User: A leucine sits exposed on a helix of my target, between two arginines. How does this antibody Fv meet it? The target is large ribosomal subunit protein mL53 from Dothideomycetes.

Target: MITKFITSVSTTFSPFNARSGKTARSFLALLPPNARQNMKIDVKMLPRAAPSTSSNSAKPEPAAVLLLGFKDGKQMSLDLEKLKIKDVQEEVDRHSRLLGRQEELTGN

Starting Fv: VH: QVQLVQSGAEVKKPGASVKVSCKAFGYTFTLYSIHWVRQAPGQGLEWVGWINPNSGDTNYAQKFQGRVTMTRDTSISTAYMELSRLRSDDTAVYYCARENMSRPSSSPFDYWGQGTMVTVSS VL: DIQMTQSPSSVSASVGDRVTIACRASQSIDDYLNWYQQRPGKAPQLLIYAASNLYSGVPSRFSGSGSGTDFTLTINSLQPEDFATYYCQQDLLATSTFGGGTKLEIK

Here is the predicted structure of the unmutated complex.
Amino acid sequence: MITKFITSVSTTFSPFNARSGKTARSFLALLPPNARQNMKIDVKMLPRAAPSTSSNSAKPEPAAVLLLGFKDGKQMSLDLEKLKIKDVQEEVDRHSRLLGRQEELTGN
Amino acid sequence: QVQLVQSGAEVKKPGASVKVSCKAFGYTFTLYSIHWVRQAPGQGLEWVGWINPNSGDTNYAQKFQGRVTMTRDTSISTAYMELSRLRSDDTAVYYCARENMSRPSSSPFDYWGQGTMVTVSS
Amino acid sequence: DIQMTQSPSSVSASVGDRVTIACRASQSIDDYLNWYQQRPGKAPQLLIYAASNLYSGVPSRFSGSGSGTDFTLTINSLQPEDFATYYCQQDLLATSTFGGGTKLEIK
Repeated sequence: MITKFITSVSTTFSPFNARSGKTARSFLALLPPNARQNMKIDVKMLPRAAPSTSSNSAKPEPAAVLLLGFKDGKQMSLDLEKLKIKDVQEEVDRHSRLLGRQEELTGN
Repeated sequence: QVQLVQSGAEVKKPGASVKVSCKAFGYTFTLYSIHWVRQAPGQGLEWVGWINPNSGDTNYAQKFQGRVTMTRDTSISTAYMELSRLRSDDTAVYYCARENMSRPSSSPFDYWGQGTMVTVSS
Repeated sequence: DIQMTQSPSSVSASVGDRVTIACRASQSIDDYLNWYQQRPGKAPQLLIYAASNLYSGVPSRFSGSGSGTDFTLTINSLQPEDFATYYCQQDLLATSTFGGGTKLEIK
């Protein structure tokens, strides 16, 4: 996974959502060990949903969204309920390859 | 369920400024960039620029550099486009559109506002 | 900037016809091309993204093809609701540009 052009990573996920929670953790595990030196990482794990004091049920465990900021100022919003970790890598690498091509053409 | 609702039509004199609003409904506003596209009467679509509502970062078409300012207010899920030093050839319908960058290989505009007519006449 | 050229600028056709609309980029944009339909008095609507992918809810009579610099939108078996203006758009990186449009009129 090409991470050179990622400037920020943000996700809030429930570890109790077996699909999007797994994908969120898998993505974070693919980041390089020194990622925090080069990007802002903002991760929050949600507690299990609890009913209100006057209500008897909570909504299903929320799906996670992965929000990535890139060097060009654009953002990528990935629905982790729909995407597997391989799909996430493909989308990240696609945009990163474009930015790499642009950097070569402009010397940036 | 996703909807972009724009402010009403405006009539301006040359040299004035106009500020168009675009309110988002049915999705988390900060997750998707907002583009502005205009269309002069009987003409095609012309891209004006985009704003990242999470960071506030913007990018403008060269033609509009120095005359356009894009902002947002995340507390009310609203994007704004302000165009200054208006002239008669700025008469157009101005659209806001949501960019969906989570699609493979491209960043299409999947939802559009209804458009705001801006008329510049003396 | 990347210039997008559409041809023809207008076309007349009948219900049931097959219509082809061309879009050419001034330099390679790989498959970073989208197609939009605009009915009179309405905002544009997304039809095709990434050159060939049909957007959700778009009828299968619409198809897109091409890569690099030359792209085609095809409408098989025209319906009355298909009489509109069609725009291609490149979205390669930070800047975006639209083609000049193709107006599809009833014969």

Advisor: All structures and binding effects here are computed, with no measurement behind them. H: and L: mark the antibody's heavy and light chains, target residues have no prefix, and numbering runs sequentially along each chain.

That leucine, Leu98, lies against L:Tyr32 and L:Leu92, while L:Asp30 forms a salt bridge with Arg101. The heavy chain covers the neighbouring strands, with H:Leu31 on Val65 and Leu67, and H:Met101 between Lys74, Met76 and helical His95.

User: Gain, loss or no change from H:S102Q?

Advisor: A large predicted loss. H:Ser102, in CDR-H3, only grazes Glu91, yet the mutant has no reliable bound arrangement. Glutamine may be too long here, though that faint contact explains little.

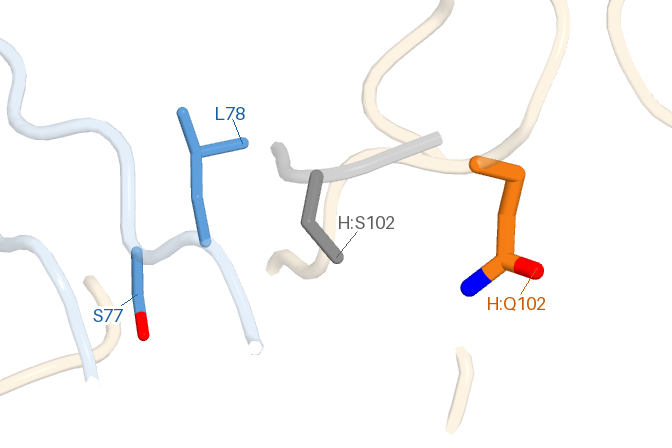
H:S102Q laid onto the earlier pose near Ser77 and Leu78, with the old side chain gray, the new one orange and target residues blue. Each close-up shows one of several predicted models, with close polar atoms joined by dashes; the text goes by what most predictions agree on, which may be fewer bonds.

User: Does L:D30E hurt or help binding?

Advisor: It helps in the predictions, and this mutant becomes the template, the best design so far and the base for further edits. Both acids pair with Arg101 from CDR-L1, so glutamate's extra carbon may simply ease the reach. Elsewhere, H:Leu31 gains a backbone hydrogen bond to Ser77, while H:Ser105 loses its packing against Arg94.

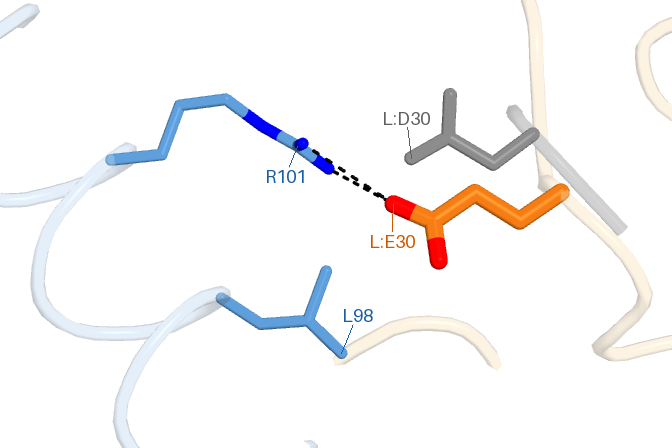
L:D30E beside Leu98 and Arg101.

User: Does H:M101S+H:P104Q enhance binding?

Advisor: No, predicted binding falls sharply. In the template, H:Met101 rests on Met76 and H:Pro104 brushes Glu91 and Arg94; the mutant cannot be placed with confidence. Losing either a hydrophobic contact or proline's stiffness could unsettle CDR-H3.

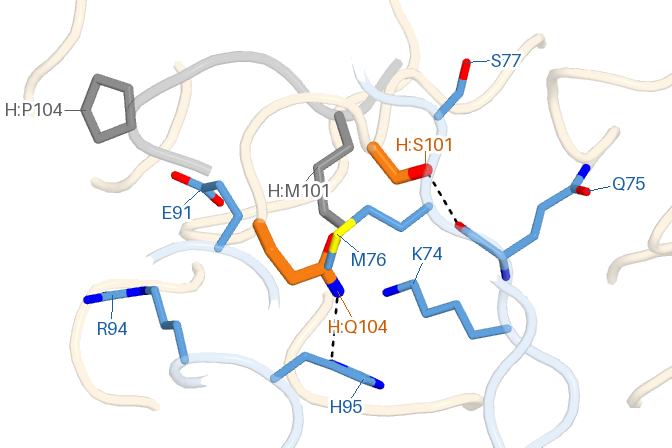
H:M101S+H:P104Q with Met76, Glu91, Arg94 and their neighbours.

User: Is H:S33Y an upgrade?

Advisor: No, a steep predicted downgrade. H:Ser33, in CDR-H1, just reaches Gln75, and with tyrosine no dependable complex emerges. Something particular to serine may matter here.

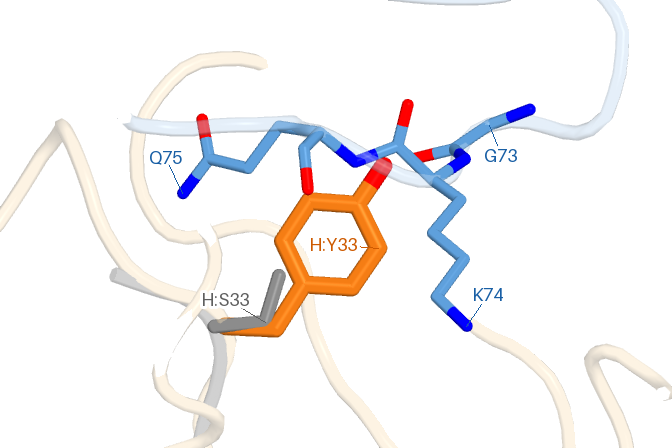
H:S33Y laid onto the earlier pose beside Gly73, Lys74 and Gln75.

User: Does H:S33A weaken or strengthen the association?

Advisor: It is predicted to weaken it greatly, again leaving the placement uncertain. Alanine is small, so bulk cannot explain both results. The serine hydroxyl may support the loop's shape, although the target contacts do not show this.

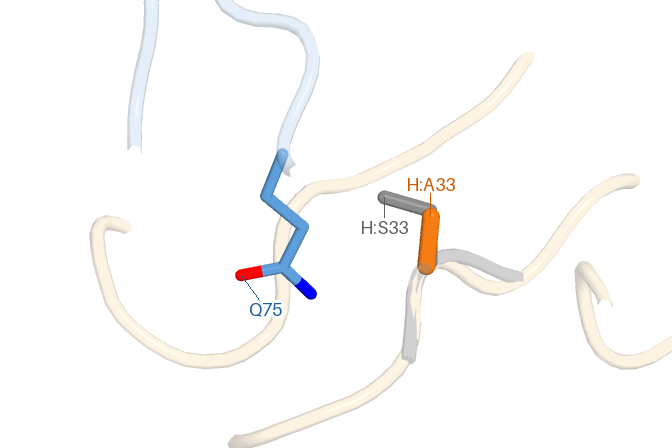
H:S33A laid onto the earlier pose next to Gln75.

User: In what direction, if any, would H:D57E+H:N100I+L:E30R move binding?

Advisor: Far downward, by prediction, with no trustworthy pose. In the template, H:Asp57 lies against Gly73, H:Asn100 has no consistent target partner, and L:Glu30 pairs with Arg101. Turning that salt bridge into two facing positive charges is a plausible cause, but the three edits cannot be separated.

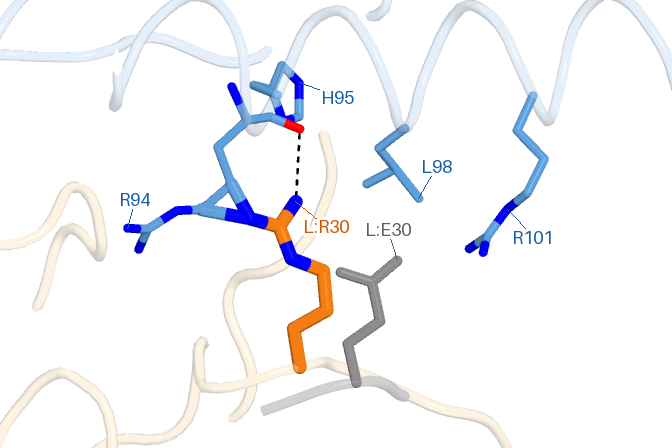
L:E30R facing Arg94, His95, Leu98 and Arg101.

User: Gain, loss or no change from H:L31Y+H:Y32R+H:P104R?

Advisor: A predicted gain, and all three edits enter the template. H:Tyr31 keeps leucine's contact with Val65 and its backbone bond to Ser77, but lets go of Leu67 and Gln75. H:Arg32 forms a salt bridge with Glu61, where tyrosine only skimmed Gln75 and Ser77.

H:Arg104 makes backbone hydrogen bonds to Glu91 and Arg94, despite the latter's like charge; unlike proline, it has a backbone NH to donate. The antibody also shifts, bringing H:Asn54 to Ser10 and H:Ser102 onto Met76, so no single edit earns the credit.

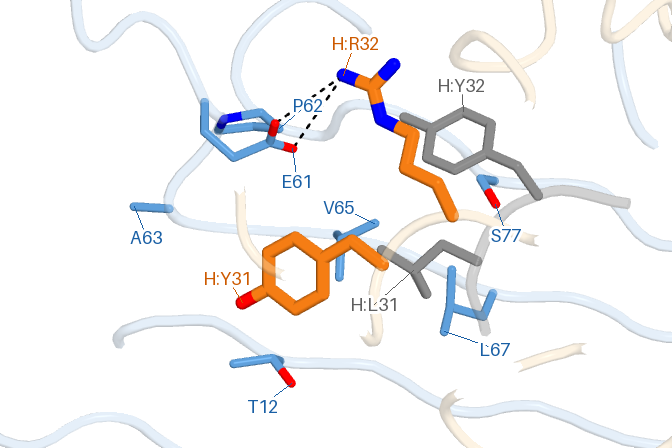
H:L31Y+H:Y32R near Glu61, Val65, Leu67 and Ser77.

User: Does H:R103S hurt or help?

Advisor: It hurts predicted binding. H:Arg103 hardly meets Glu91, and serine only brushes Glu91 and Leu83. However, H:Ser102 comes off Met76 and H:Arg104 loses its backbone bond to Arg94, suggesting that H:Arg103 helps position its neighbours.

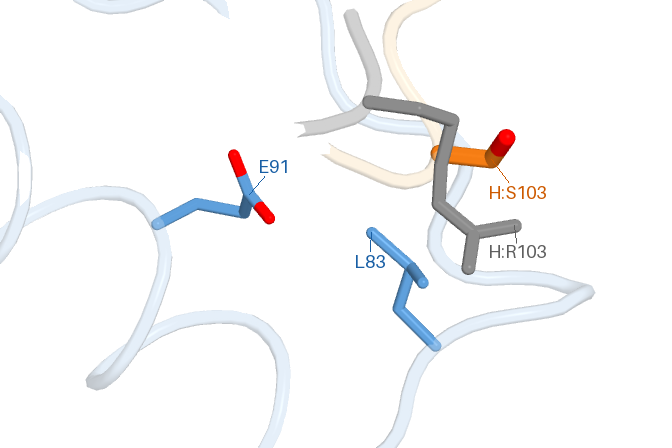
H:R103S near Leu83 and Glu91.

User: Does H:S102P+L:L92H+L:L93V enhance binding?

Advisor: No, it greatly reduces modelled binding. In this template, H:Ser102 touches Met76 and bonds to the Ser77 backbone through both its own backbone and its hydroxyl. Proline, with neither NH nor hydroxyl, loses all this, and the pose moves. L:His92 still meets Leu98 and L:Val93 remains peripheral, so proline is the likeliest culprit, though it is not isolated.

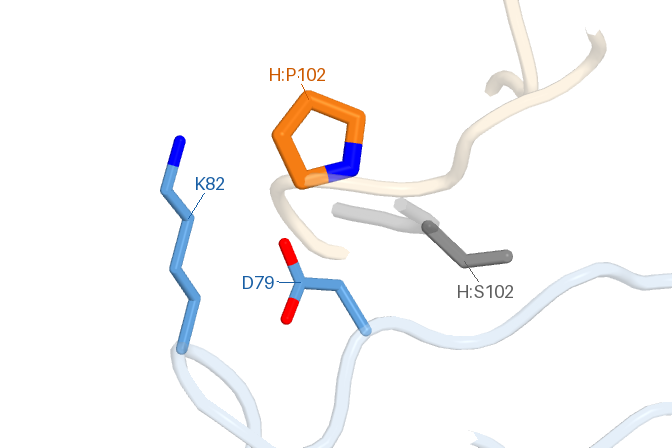
H:S102P near Asp79 and Lys82, with the old binder laid onto the new pose.

User: Is H:W50H+L:L92I an upgrade?

Advisor: Yes, a predicted upgrade, and the new template. H:His50 gives up tryptophan's packing against Gln75 and merely grazes Gly73, while L:Ile92 stays on Leu98. L:Ala94 gains contacts with Asp72 and Lys74, though L:Tyr32 loses a hydrogen bond to His95. Either edit might let CDR-L3 settle closer.

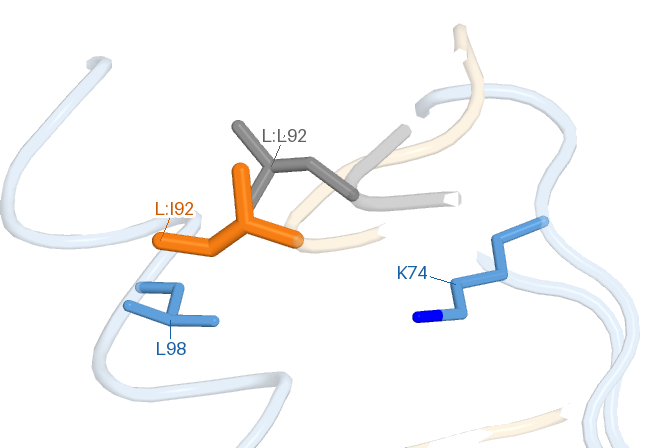
L:L92I beside Lys74 and Leu98.

User: Does H:Y31K+H:R104G+L:I92L weaken or strengthen the association?

Advisor: It weakens it severely in the predictions. H:Lys31 keeps the Val65 and Ser77 contacts, and L:Leu92 keeps Leu98 while adding a backbone bond to Lys74. The visible damage is in CDR-H3, where H:Gly104 and H:Ser105 lose their backbone bonds to Glu91. Glycine may loosen the loop, but the other edits could contribute.

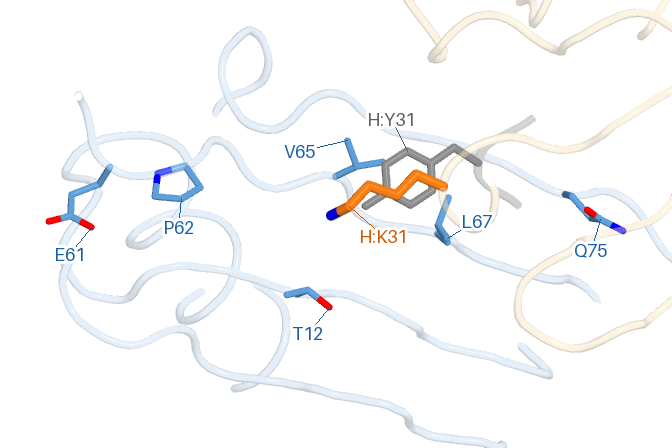
H:Y31K among Thr12, Glu61, Val65 and Leu67.

User: Which way, if any, would L:L93G move binding?

Advisor: Upward, as computed, so glycine joins the template. L:Leu93 brushes both the helix and the Asp72 region without settling on either; glycine only skims Asp72 and Lys74. Removing the side chain may make room for others: L:Glu30 now lies against Leu98, L:Tyr32 against Lys74 and H:Arg104 against Arg94, although L:Ala94 loses its packing with Asp72 and Lys74.

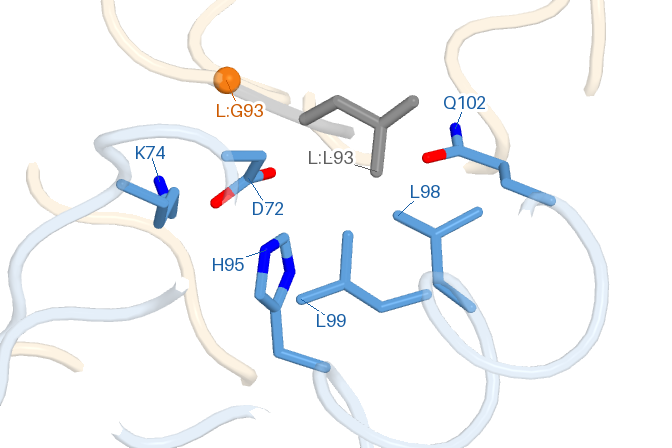
L:L93G with Asp72, Lys74, Leu98 and nearby residues.

User: Gain, loss or no change from H:E99Y?

Advisor: A heavy predicted loss. H:Glu99 scarcely touches Ser77, yet the tyrosine mutant finds no convincing pose. The contacts do not explain this; a bulky ring may disturb the base of CDR-H3.

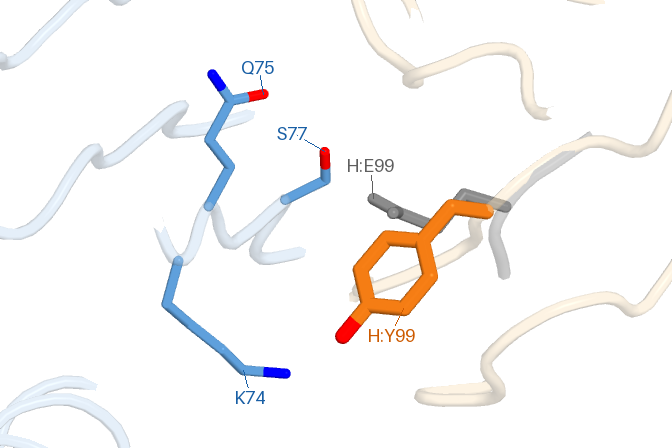
H:E99Y laid onto the earlier pose near Lys74, Gln75 and Ser77.

User: Does L:I92W hurt or help?

Advisor: It is predicted to hurt badly. Isoleucine sits against Leu98, whereas tryptophan only glances off His95, Leu98 and Gln102. Both are hydrophobic, so a compact shape seems to matter too.

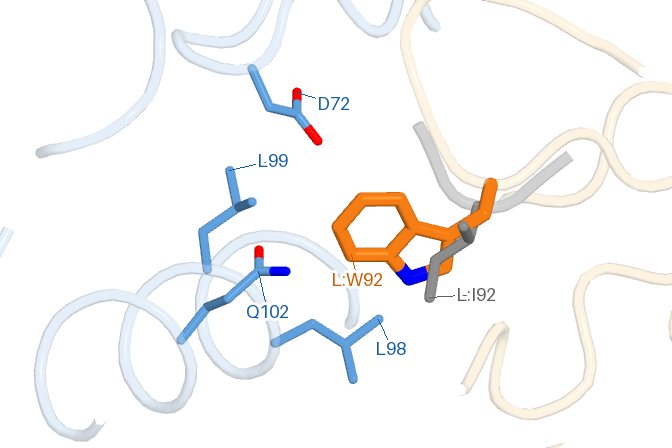
L:I92W near Asp72, Leu98, Leu99 and Gln102.

User: Does H:R104G alone enhance binding?

Advisor: No, it reduces predicted binding. Glycine makes backbone bonds to Glu91 and Arg94 and removes the like-charge pairing, but arginine's packing against Arg94 disappears. Hydrogen bonds from H:Ser102 to Ser77 and H:Ser105 to Lys74 go too. Packing and loop support apparently outweigh the repulsion.

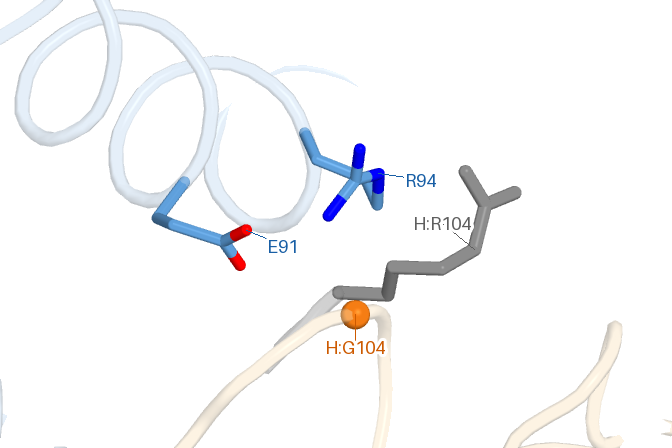
H:R104G beside Glu91 and Arg94.

User: Is H:M101Y+H:S105D+L:A94Q an upgrade?

Advisor: No, a major predicted downgrade, with a shifted pose. H:Tyr101 trades methionine's Val65, Ser77 and Asp79 contacts for Lys74, Gln75, Met76 and His95. H:Asp105 loses serine's hold on Lys74, Glu91 and Arg94, perhaps repelled by Glu91. L:Gln94 meets Asp72 instead of Gly73. The new contacts seem not to repay the losses, which include the bonds from H:Tyr31 and H:Ser102 to Ser77.

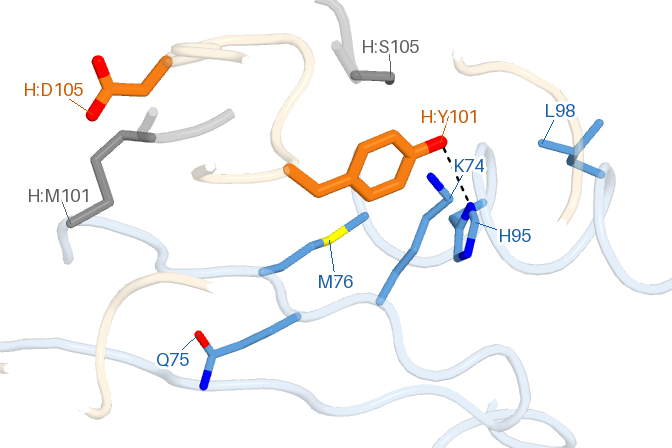
H:M101Y+H:S105D near Lys74, Met76 and His95, with the old binder laid onto the new pose.

User: Does H:R103K+L:D91I weaken or strengthen the association?

Advisor: It weakens the modelled association. H:Lys103 settles on Leu83 where arginine grazed Glu91, and L:Ile91 preserves the backbone bond to Lys74. But H:Ser102 loses its Met76 packing and Ser77 bonds. This echoes H:R103S and hints that positive charge alone cannot replace arginine, although the light-chain edit may share the blame.

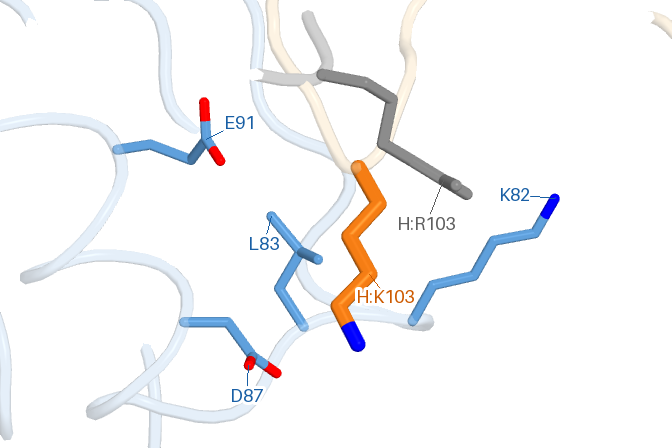
H:R103K among Lys82, Leu83, Asp87 and Glu91.

User: In what direction, if any, would H:D57Y move binding?

Advisor: Steeply downward, by prediction. In CDR-H2, tyrosine lies against Gly73 where aspartate only brushed Gln75. Meanwhile H:Ser102 loses Met76 and its side-chain bond to Ser77, and H:Arg104 slips off Arg94. The added bulk may nudge CDR-H3 out of place.

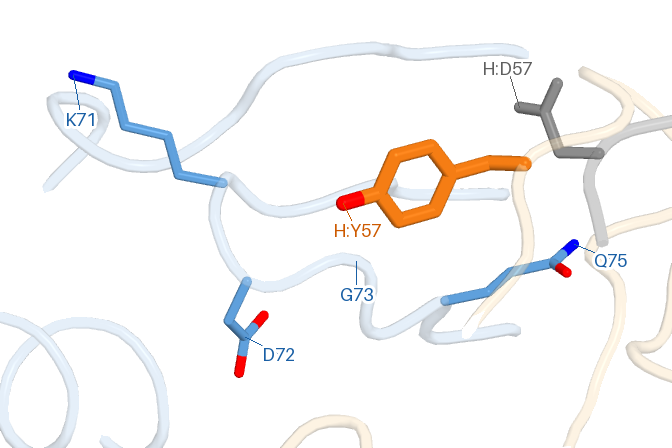
H:D57Y beside Lys71, Asp72, Gly73 and Gln75.

User: Which design comes out best overall?

Advisor: The template carrying H:L31Y+H:Y32R+H:W50H+H:P104R+L:D30E+L:L92I+L:L93G. It is predicted to bind far better than the start, with a confidently modelled interface.

Final Fv: VH: QVQLVQSGAEVKKPGASVKVSCKAFGYTFTYRSIHWVRQAPGQGLEWVGHINPNSGDTNYAQKFQGRVTMTRDTSISTAYMELSRLRSDDTAVYYCARENMSRRSSSPFDYWGQGTMVTVSS VL: DIQMTQSPSSVSASVGDRVTIACRASQSIEDYLNWYQQRPGKAPQLLIYAASNLYSGVPSRFSGSGSGTDFTLTINSLQPEDFATYYCQQDIGATSTFGGGTKLEIK

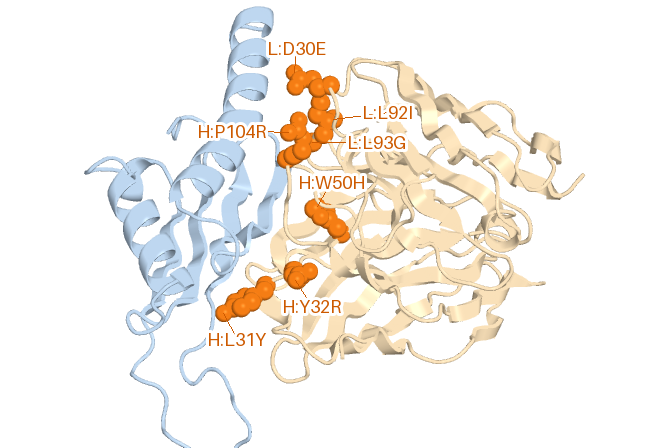
The final complex, with the target pale blue, the binder pale orange and side chains that differ from the start as orange spheres.

User: What does this target want from a binder?

Advisor: The predictions favor a CDR-H3 that bridges strand and helix. Small, hydroxyl-bearing H:Ser102 and H:Ser105 bond to the backbones of Ser77 and Glu91, respectively. Flexible, hydrophobic H:Met101 lies against Val65, and long H:Arg104 against Arg94. H:Tyr31 adds packing and a backbone bond on the strands, while H:Asn52 and H:Asn54 supply polar partners for Gln75 and Ser10.

On the light chain, they favor the longer acid L:Glu30 opposite Arg101, aromatic L:Tyr32 and compact, aliphatic L:Ile92 on Leu98, and the space left by L:Gly93.

They disfavor large rings in place of H:Asp57, H:Glu99 or L:Ile92, glycine in place of H:Arg104, and the replacements tried at H:Ser33, H:Ser102 and H:Arg103. Several of these residues hardly touch the target, so a faint contact does not make a position free to change. A new contact is also a poor predicted trade when it costs H:Ser102 its hold on the strand.